# Designing a minibinder against Bacteroidota ribonuclease H

The target is ribonuclease H from Bacteroidota, with the sequence: MTATIYTDGSCHTQSLKGGWAAIIFVDDEKVVLTGEAFNTTHNRMELMAVIKAISYVQDKYSSITAMDIISDSQYVVGLADRREKLTAQHFTTKKGTEIRNADLVKTLLTYIAELPLTFTKVKAHQKKDNELNFNIEVDKLSRNIVRKP

The starting design is a 93-residue minibinder: MEDLYDRATLEEYVRDLEEIEAGGDFYTVHRLKDGRVFVFNQDDADDIVVIDPAGESRRLTLAELRAEGDPAALALALYDYSDHPLFLEDLSQ

A model of the two together, with the target as the first chain:
């Protein structure tokens, strides 16, 4: 069976409140996950959404043969192609300091190496063509987390 | 790609935003309405390139960029690096 996973992350830079969301489809089931964080960025929340969704699917479904992760974040979708370079540099910058988000980057790259993941890049402006576009739904969920008092 | 506040702030200064991968690093390229280009390395906040309208480039750290006090540059830096200690110290006062 295959899991289809829509993810999004958001951050309000003045309050530093972030939100992440995932919508997961497995067979006839739809699962919605959300969370908040503080002192974060939108890119960190994009990584968090994907990691939380993969962890949930691994914990709840024993016969998954593929996970398709659908995101409008190039930062997330392009990470697999950066694996060899980041590993060879020990996840450091040219000056030898740890790269930003190294903790989540390492976690997601471990999942990419061990699990049958596929990443699909979508454009955010495609929402006008389909009212059932779950990229629009997951974006609203993450933004609503950020806007809550 | 951005929350409502950050998008409105970026639209005041930015003509185009592009995301690129080069040399295994991930960059955001902000092309400003005033003709400047800011290249931010999402792995390394101290690897910033500013290109003026004449095409001349300079490299700075985030601390150097912040010290220049340019409102547009600060808005861009907050968008990409909101969790950086330089900004967290300001919020904590």
């Amino acid at each position: 069976m295959t899991a289809t996973i829509y993810t999004d992350g958001s951050c309000h830079t003045q309050s530093l409140k972030g939100g992440w969301a995932a919508i997961i489809f497995v067979d006839d089931e739809k699962v919605v996950l959300t969370g908040e964080a503080f002192n974060t960025t939108h890119n960190r929340m994009e990584l968090m959404a994907v990691i939380k969704a993969i962890s949930y699917v691994q914990d709840k479904y024993s016969s998954i043969t593929a996970m398709d992760i659908i995101s409008d974040s190039q930062y997330v979708v392009g990470l697999a192609d950066r694996r060899e370079k980041l590993t060879a540099q020990h996840f450091t910058t040219k000056k030898g300091t740890e790269i930003r988000n190294a903790d989540l980057v390492k976690t997601l790259l471990t999942y990419i190496a061990e699990l049958p993941l596929t990443f699909t890049k979508v454009k955010a402006h495609q929402k006008k063509d389909n009212e059932l576009n779950f990229n629009i739904e997951v974006d609203k969920l993450s933004r609503n987390i950020v806007r809550k008092p | 790609m951005e929350d409502l506040y950050d998008r409105a702030t970026l639209e005041e200064y930015v003509r185009d935003l592009e995301e690129i991968e080069a040399g295994g690093d991930f960059y955001t390229v902000h092309r400003l309405k005033d003709g400047r280009v800011f290249v931010f390395n999402q792995d390394d906040a101290d690897d910033i390139v500013v290109i003026d309208p004449a095409g001349e480039s300079r490299r700075l750290t985030l601390a150097e960029l912040r010290a220049e006090g340019d409102p547009a540059a600060l808005a861009l830096a907050l968008y990409d690096y909101s969790d950086h200690p330089l900004f967290l110290e300001d919020l904590s006062q």

All structures and effects on binding described here are predicted by computation, and none was measured in an experiment.

## The first helix and the neighbouring strands

The first variant makes the swap L4→V in the binder's first helix, and predicted binding is essentially unchanged. Neither leucine nor valine keeps a steady contact with the target, so shortening this hydrophobic side chain has little to disturb. The starting design remains the parent sequence, the best design so far and the one against which each new variant is compared.

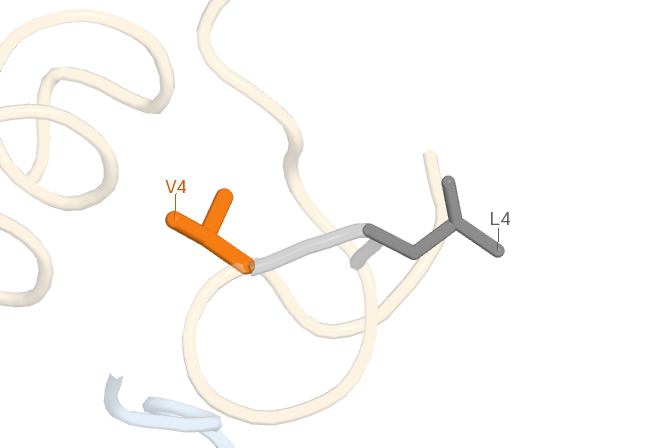
L4→V, with no target residue near enough to draw and the earlier binder overlaid on the new pose; close-ups show old side chains in gray, new ones in orange and target residues in blue. In every panel, a dashed line is a polar contact in that particular model; a bond that most other predictions lack is treated as absent in the text.

Next come four swaps in and between the binder's first two strands: E19→V, E21→Q, G24→S and F26→N. The modelled interaction gets much weaker. Binder V19 still rests against target Q74, and binder Q21 against target R82. Binder S24 keeps the glycine's backbone hydrogen bond to R82, while adding contact with target K85 and a hydrogen bond to target Q89.

The clearest loss is at binder position 26, where the phenylalanine lies against target Q74 and Y75 but the asparagine touches R82 instead. Giving up a broad aromatic surface for a small amide could outweigh the gains, although no single swap can be blamed. The parent sequence is kept.

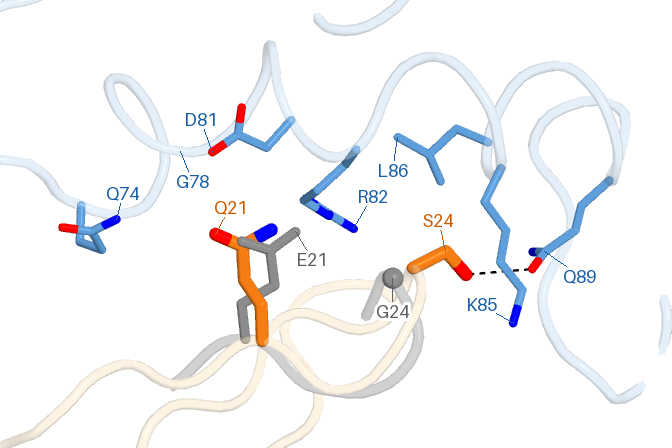
G24→S and E21→Q beside target Q74, G78, D81, R82, K85, L86 and Q89.

## The amino terminus, the third helix and nearby loops

Combining D3→G, L4→F, D80→A and Y81→K is expected to hurt binding badly. The binder shifts on the target, and its previously uninvolved positions 3 and 4 come into contact: G3 makes a backbone hydrogen bond to target H12, and F4 lies against target H12, V146 and R147. Binder A80, like the aspartate before it, only grazes the target. Binder K81 trades the tyrosine's packing on target R100 for a backbone hydrogen bond to that residue and contact with target L16.

Other contacts form, including a hydrogen bond from binder Y27 to target K94. However, binder Y79 loses its packing on target H42, and binder S82 and D83 both leave target T40. The new contacts apparently fail to repay the loss of the original fit, and these swaps are dropped.

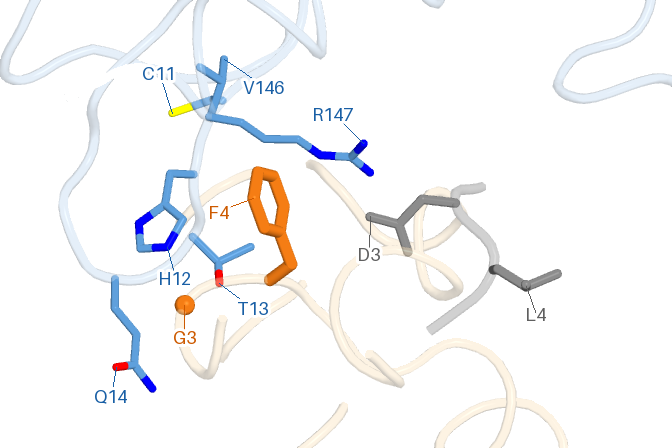
L4→F and D3→G near target C11, H12, T13, Q14, V146 and R147, with the earlier binder overlaid on the new pose.

With D3→S, A45→V, D46→K and L78→K, the binder is far less likely to bind, by the model. No reliable placement on the target emerges. In the parent sequence, binder D3 has no steady contact, while A45, D46 and L78 merely brush target R100, K95 and T13, respectively. Such light contacts do not explain so large an effect. One possibility is that the added positive charge suits this lysine- and arginine-bearing surface poorly. None of the swaps is retained.

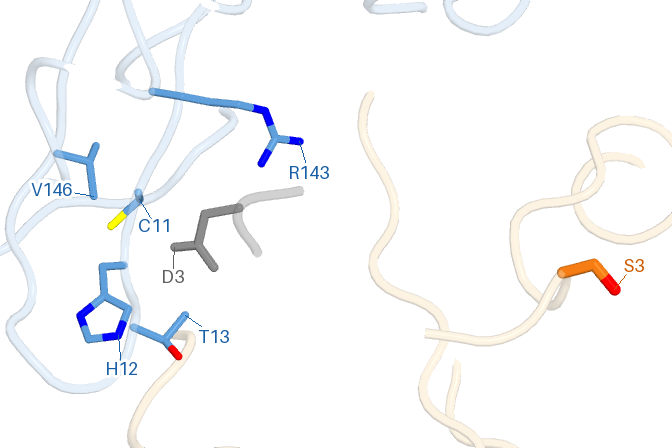
D3→S near target C11, H12, T13, R143 and V146, with the variant overlaid on the earlier pose.

The single swap Y81→I makes the modelled interaction much weaker. Both side chains sit against target R100, but with isoleucine in place, nearby binder D83 loses contact with target T40. A flat aromatic ring can lie along an arginine in a way that a branched aliphatic group cannot, and it may also help position the surrounding loop. The same D83 contact disappears in the variant containing K81, which fits this reading. Tyrosine stays.

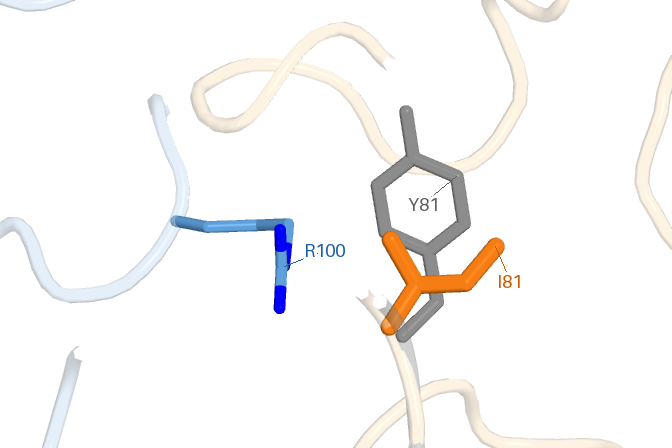
Y81→I next to target R100.

## The fourth helix and the loop before it

L91→V makes no appreciable difference to predicted binding. Binder L91 nestles against target L16, whereas the shorter valine hardly reaches it. Since this hydrophobic contact can be loosened at little cost, it is probably peripheral. The parent sequence keeps its leucine.

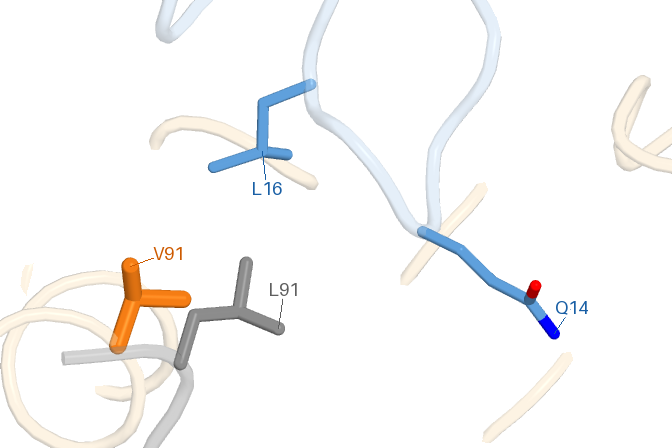
L91→V beside target Q14 and L16.

Changing the binder's loop by D83→Q is expected to hurt severely. The aspartate sits against target T40 and T41 and forms a salt bridge with target R100; with glutamine, the model finds no convincing arrangement of the complex. Glutamine can make hydrogen bonds, but it is longer and uncharged. The result suggests that this site needs the negative charge, the compact shape or both, and D83 is retained.

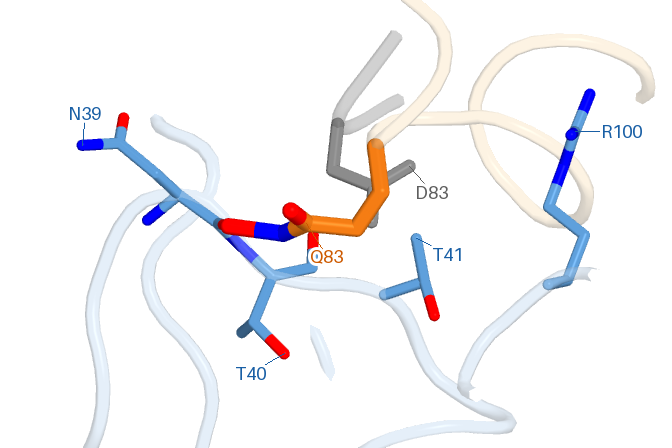
D83→Q among target N39, T40, T41 and R100.

## The first strand and other positions around the interface

After E21→R, the design is less likely to bind, by the model. The parent sequence's glutamate rests on target R82 but also lies near target D81, a like charge. Arginine turns that apparent conflict into a salt bridge and packs against target G78, D81 and R82.

The richer contacts do not account for the outcome. A plausible cost is that a positive side chain now lies against positive R82. A charge swap has to be judged against all its neighbours, and this one is discarded.

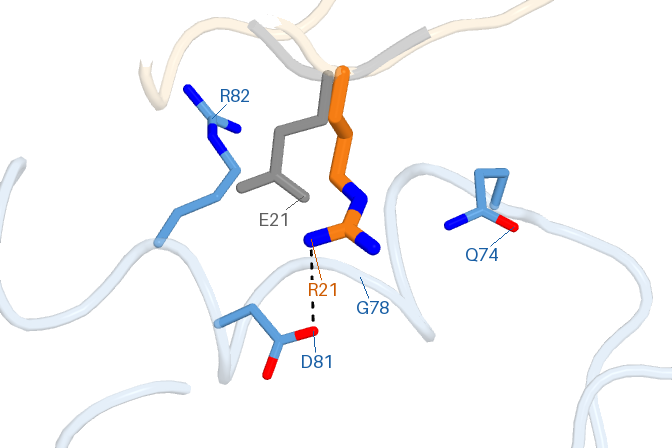
E21→R facing target Q74, G78, D81 and R82.

The conservative swap E21→D also weakens the modelled interaction. Aspartate keeps the negative charge but is one methylene group shorter, so it loses the contact with target R82 and only skims target G78. Taken with the arginine variant, this suggests that glutamate offers a useful combination of reach and charge. The parent sequence keeps E21.

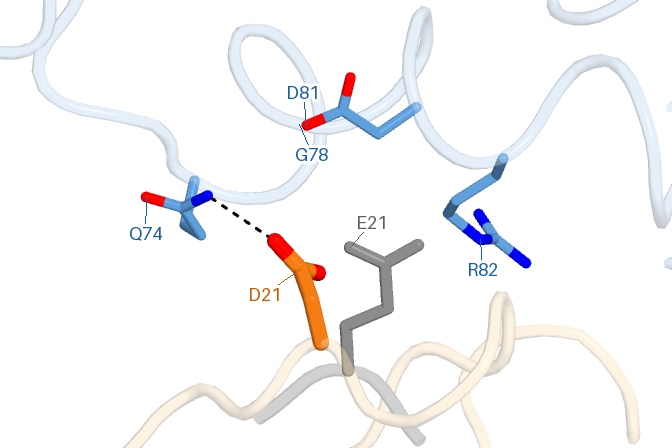
E21→D facing target Q74, G78, D81 and R82.

A variant carrying D3→W, L4→W, E21→L and Y79→S shows a large fall in predicted binding. The binder adopts a different pose, in which neither tryptophan nor L21 makes steady contact with the target. Binder S79 just grazes target T13, in place of the tyrosine's packing on target H42. The established contacts at positions 21 and 79 are thus lost with nothing gained from the bulky additions, though the share of each swap is unknown. The variant is set aside.

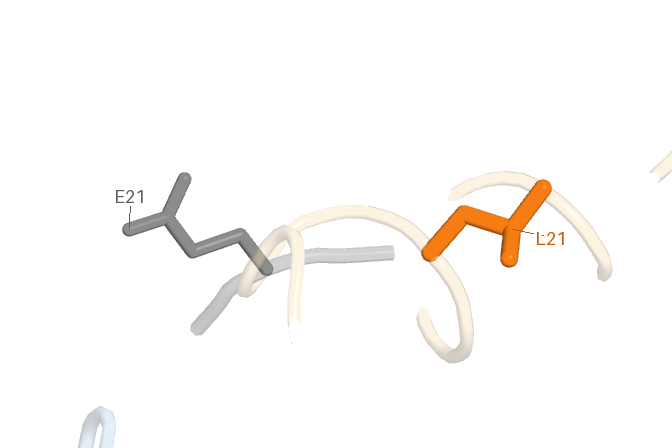
E21→L, with the earlier binder overlaid on the new pose and no target residue close enough to draw.

D83→T is expected to hurt a great deal. As with glutamine, the binder no longer has a dependable pose. Threonine is close to aspartate in size but cannot form the salt bridge with target R100. Since a longer and a compact neutral residue both fare badly, the missing charge is the simplest shared explanation. Aspartate again stays.

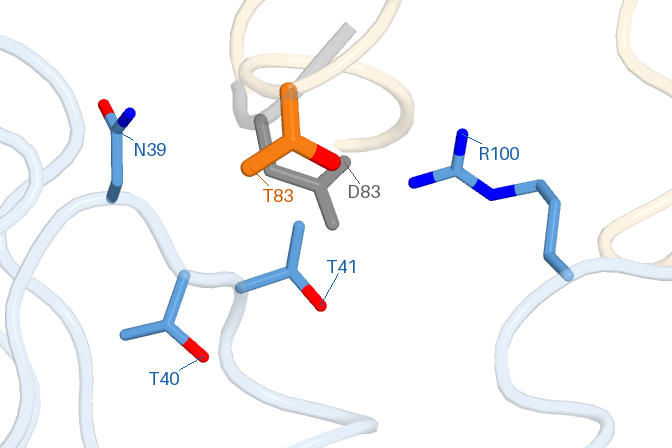
D83→T among target N39, T40, T41 and R100.

## The second strand and the surrounding loops

With D25→R in the binder's second strand, the modelled interaction gets stronger. The aspartate makes only glancing contact with target R82. Arginine reaches further, hydrogen bonding to target Q89 and to the backbone of target T92, and lying against target T93. Its long chain and hydrogen-bond-donating tip appear well suited to these uncharged polar partners.

The neighbourhood adjusts too: the backbone hydrogen bond of binder G23 moves from target K85 to Q89, and binder E21 is no longer close to the like charge of target D81. This variant becomes the parent sequence.

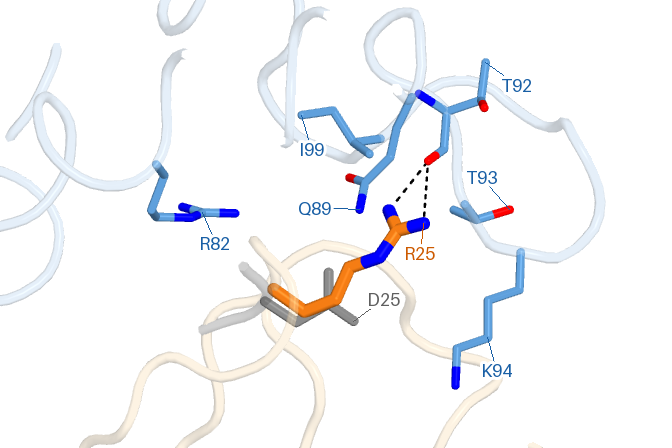
D25→R with target R82, Q89, T92, T93, K94 and I99.

Adding M1→G, F26→W, Q42→D and S82→N to the new parent sequence leaves it far less likely to bind, by the model. The complex cannot be placed with confidence. Binder M1 has no steady contact to lose, but the other positions do: F26 covers target Q74 and Y75, Q42 hydrogen bonds to target N43, and S82 touches target T13 while hydrogen bonding to the backbone of target T40. Larger residues at 26 and 82 may not fit, and a shorter, charged one at 42 may miss its partner. These effects cannot be separated, and all four swaps are dropped.

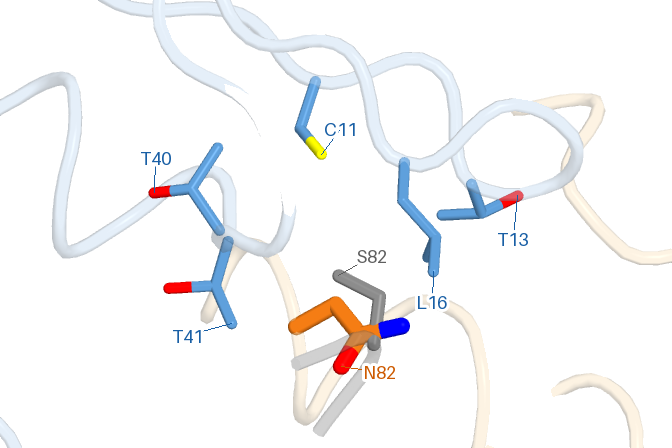
S82→N near target C11, T13, L16, T40 and T41, with the variant overlaid on the earlier pose.

The set Y5→F, F26→Y, L78→R and L88→Y sharply weakens the modelled interaction. Again, no trustworthy pose is found. In the parent sequence, binder Y5 rests on target T13, L78 brushes the same residue, F26 lies on target Q74 and Y75, and L88 sits against target L16 and N39. Extra bulk at 26 or 88, or the charge at 78, could be responsible. Every variant that replaces F26 fares badly, but each also carries other swaps. The parent sequence stands.

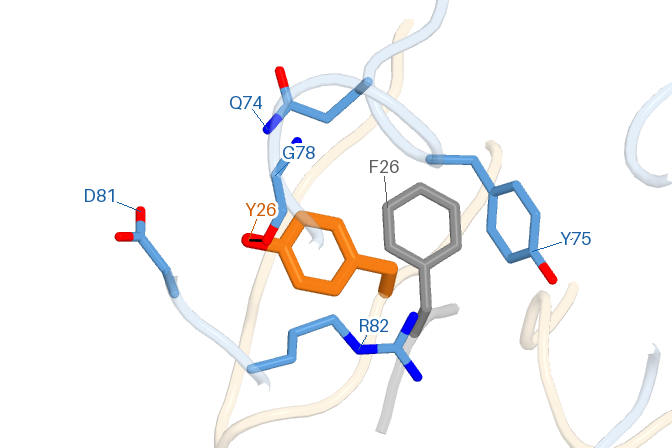
F26→Y near target Q74, Y75, G78, D81 and R82.

On its own, D44→S is expected to hurt greatly. Binder D44 packs against target T93, and with serine the model cannot settle on a pose. That modest contact does not explain the size of the effect. The aspartate may shape its loop, in which binder D43 forms a salt bridge with target R82, or its charge may complement the basic residues nearby. D44 is kept.

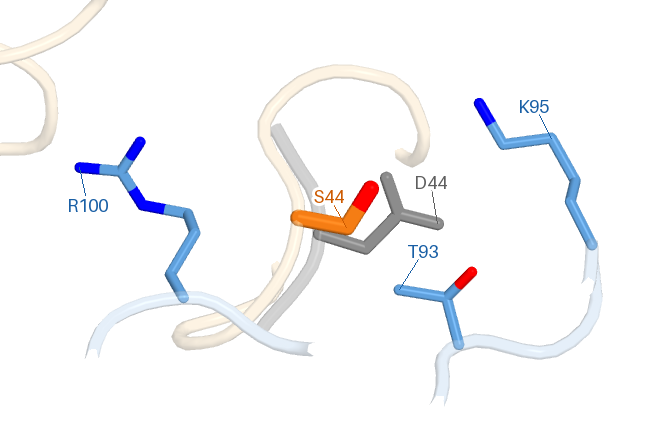
D44→S near target T93, K95 and R100, with the variant overlaid on the earlier pose.

## The amino terminus and the third helix

The combination M1→S, D6→E, R7→E and L78→Q is expected to help binding. Binder S1 lightly touches target R147, and positions 6 and 7 have no steady target contact before or after. The most visible change is at binder position 78, where leucine only brushes target T13 but glutamine packs against it and hydrogen bonds to its backbone.

An amide is a natural partner for exposed backbone, and the more negative first helix may also suit the target's basic surface. No variant isolates either effect, so the gain belongs to the group. All four swaps are carried forward.

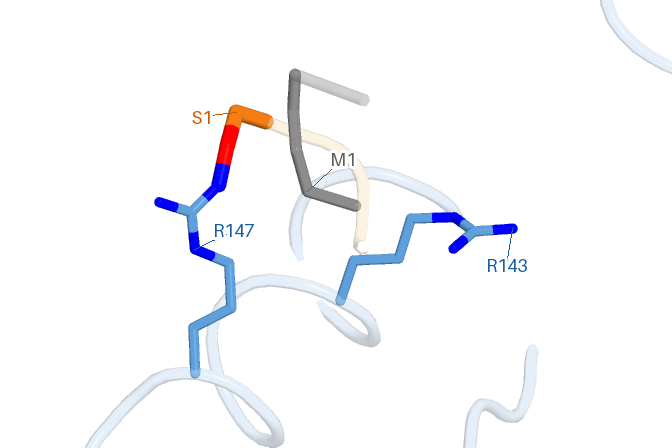
M1→S near target R143 and R147.

## What the predictions favor for this target

The best design carries M1→S, D6→E, R7→E, D25→R and L78→Q. It has a confidently modelled interface and is far more likely to bind than the starting design, by the model.

Its sequence is: SEDLYEEATLEEYVRDLEEIEAGGRFYTVHRLKDGRVFVFNQDDADDIVVIDPAGESRRLTLAELRAEGDPAALALAQYDYSDHPLFLEDLSQ

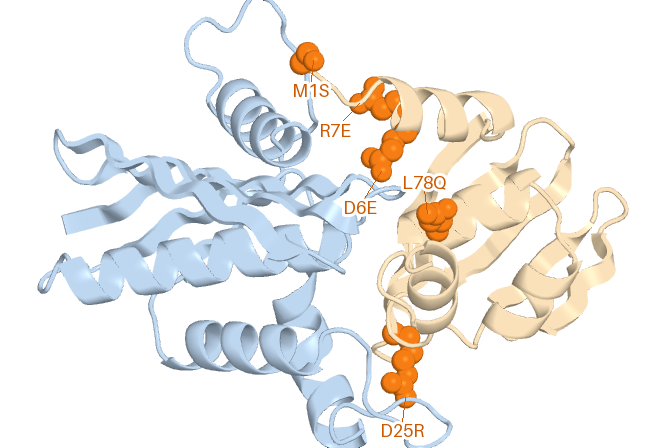
The final complex, with the target in pale blue, the binder in pale orange and side chains that differ from the start as orange spheres.

Around target R100, the predictions favor an aspartate at binder position 83 for the salt bridge and a tyrosine at 81 for packing. Beside target T93 they favor keeping binder D44. Binder E21 appears to have the length and charge to suit target R82, and binder R25 supplies the long hydrogen-bond donor that reaches target Q89 and T92. Each of these preferences is supported by a single-swap variant.

Less directly, the predictions favor aromatic binder residues F26 against target Q74 and Y75 and Y79 against target H42, along with polar Q42, Q78 and S82 for hydrogen bonds to target N43, T13 and T40, respectively. Binder D43, which engages target R82, I99 and R100, is well connected but untested. Binder positions 4 and 91 tolerate valine.

The changes to avoid, by the model, are neutral replacements for binder D44 or D83, loss of the ring at 81, and shortening or reversing the charge of E21. New contacts deserve caution when they displace the established pose or put a positive side chain against a target arginine.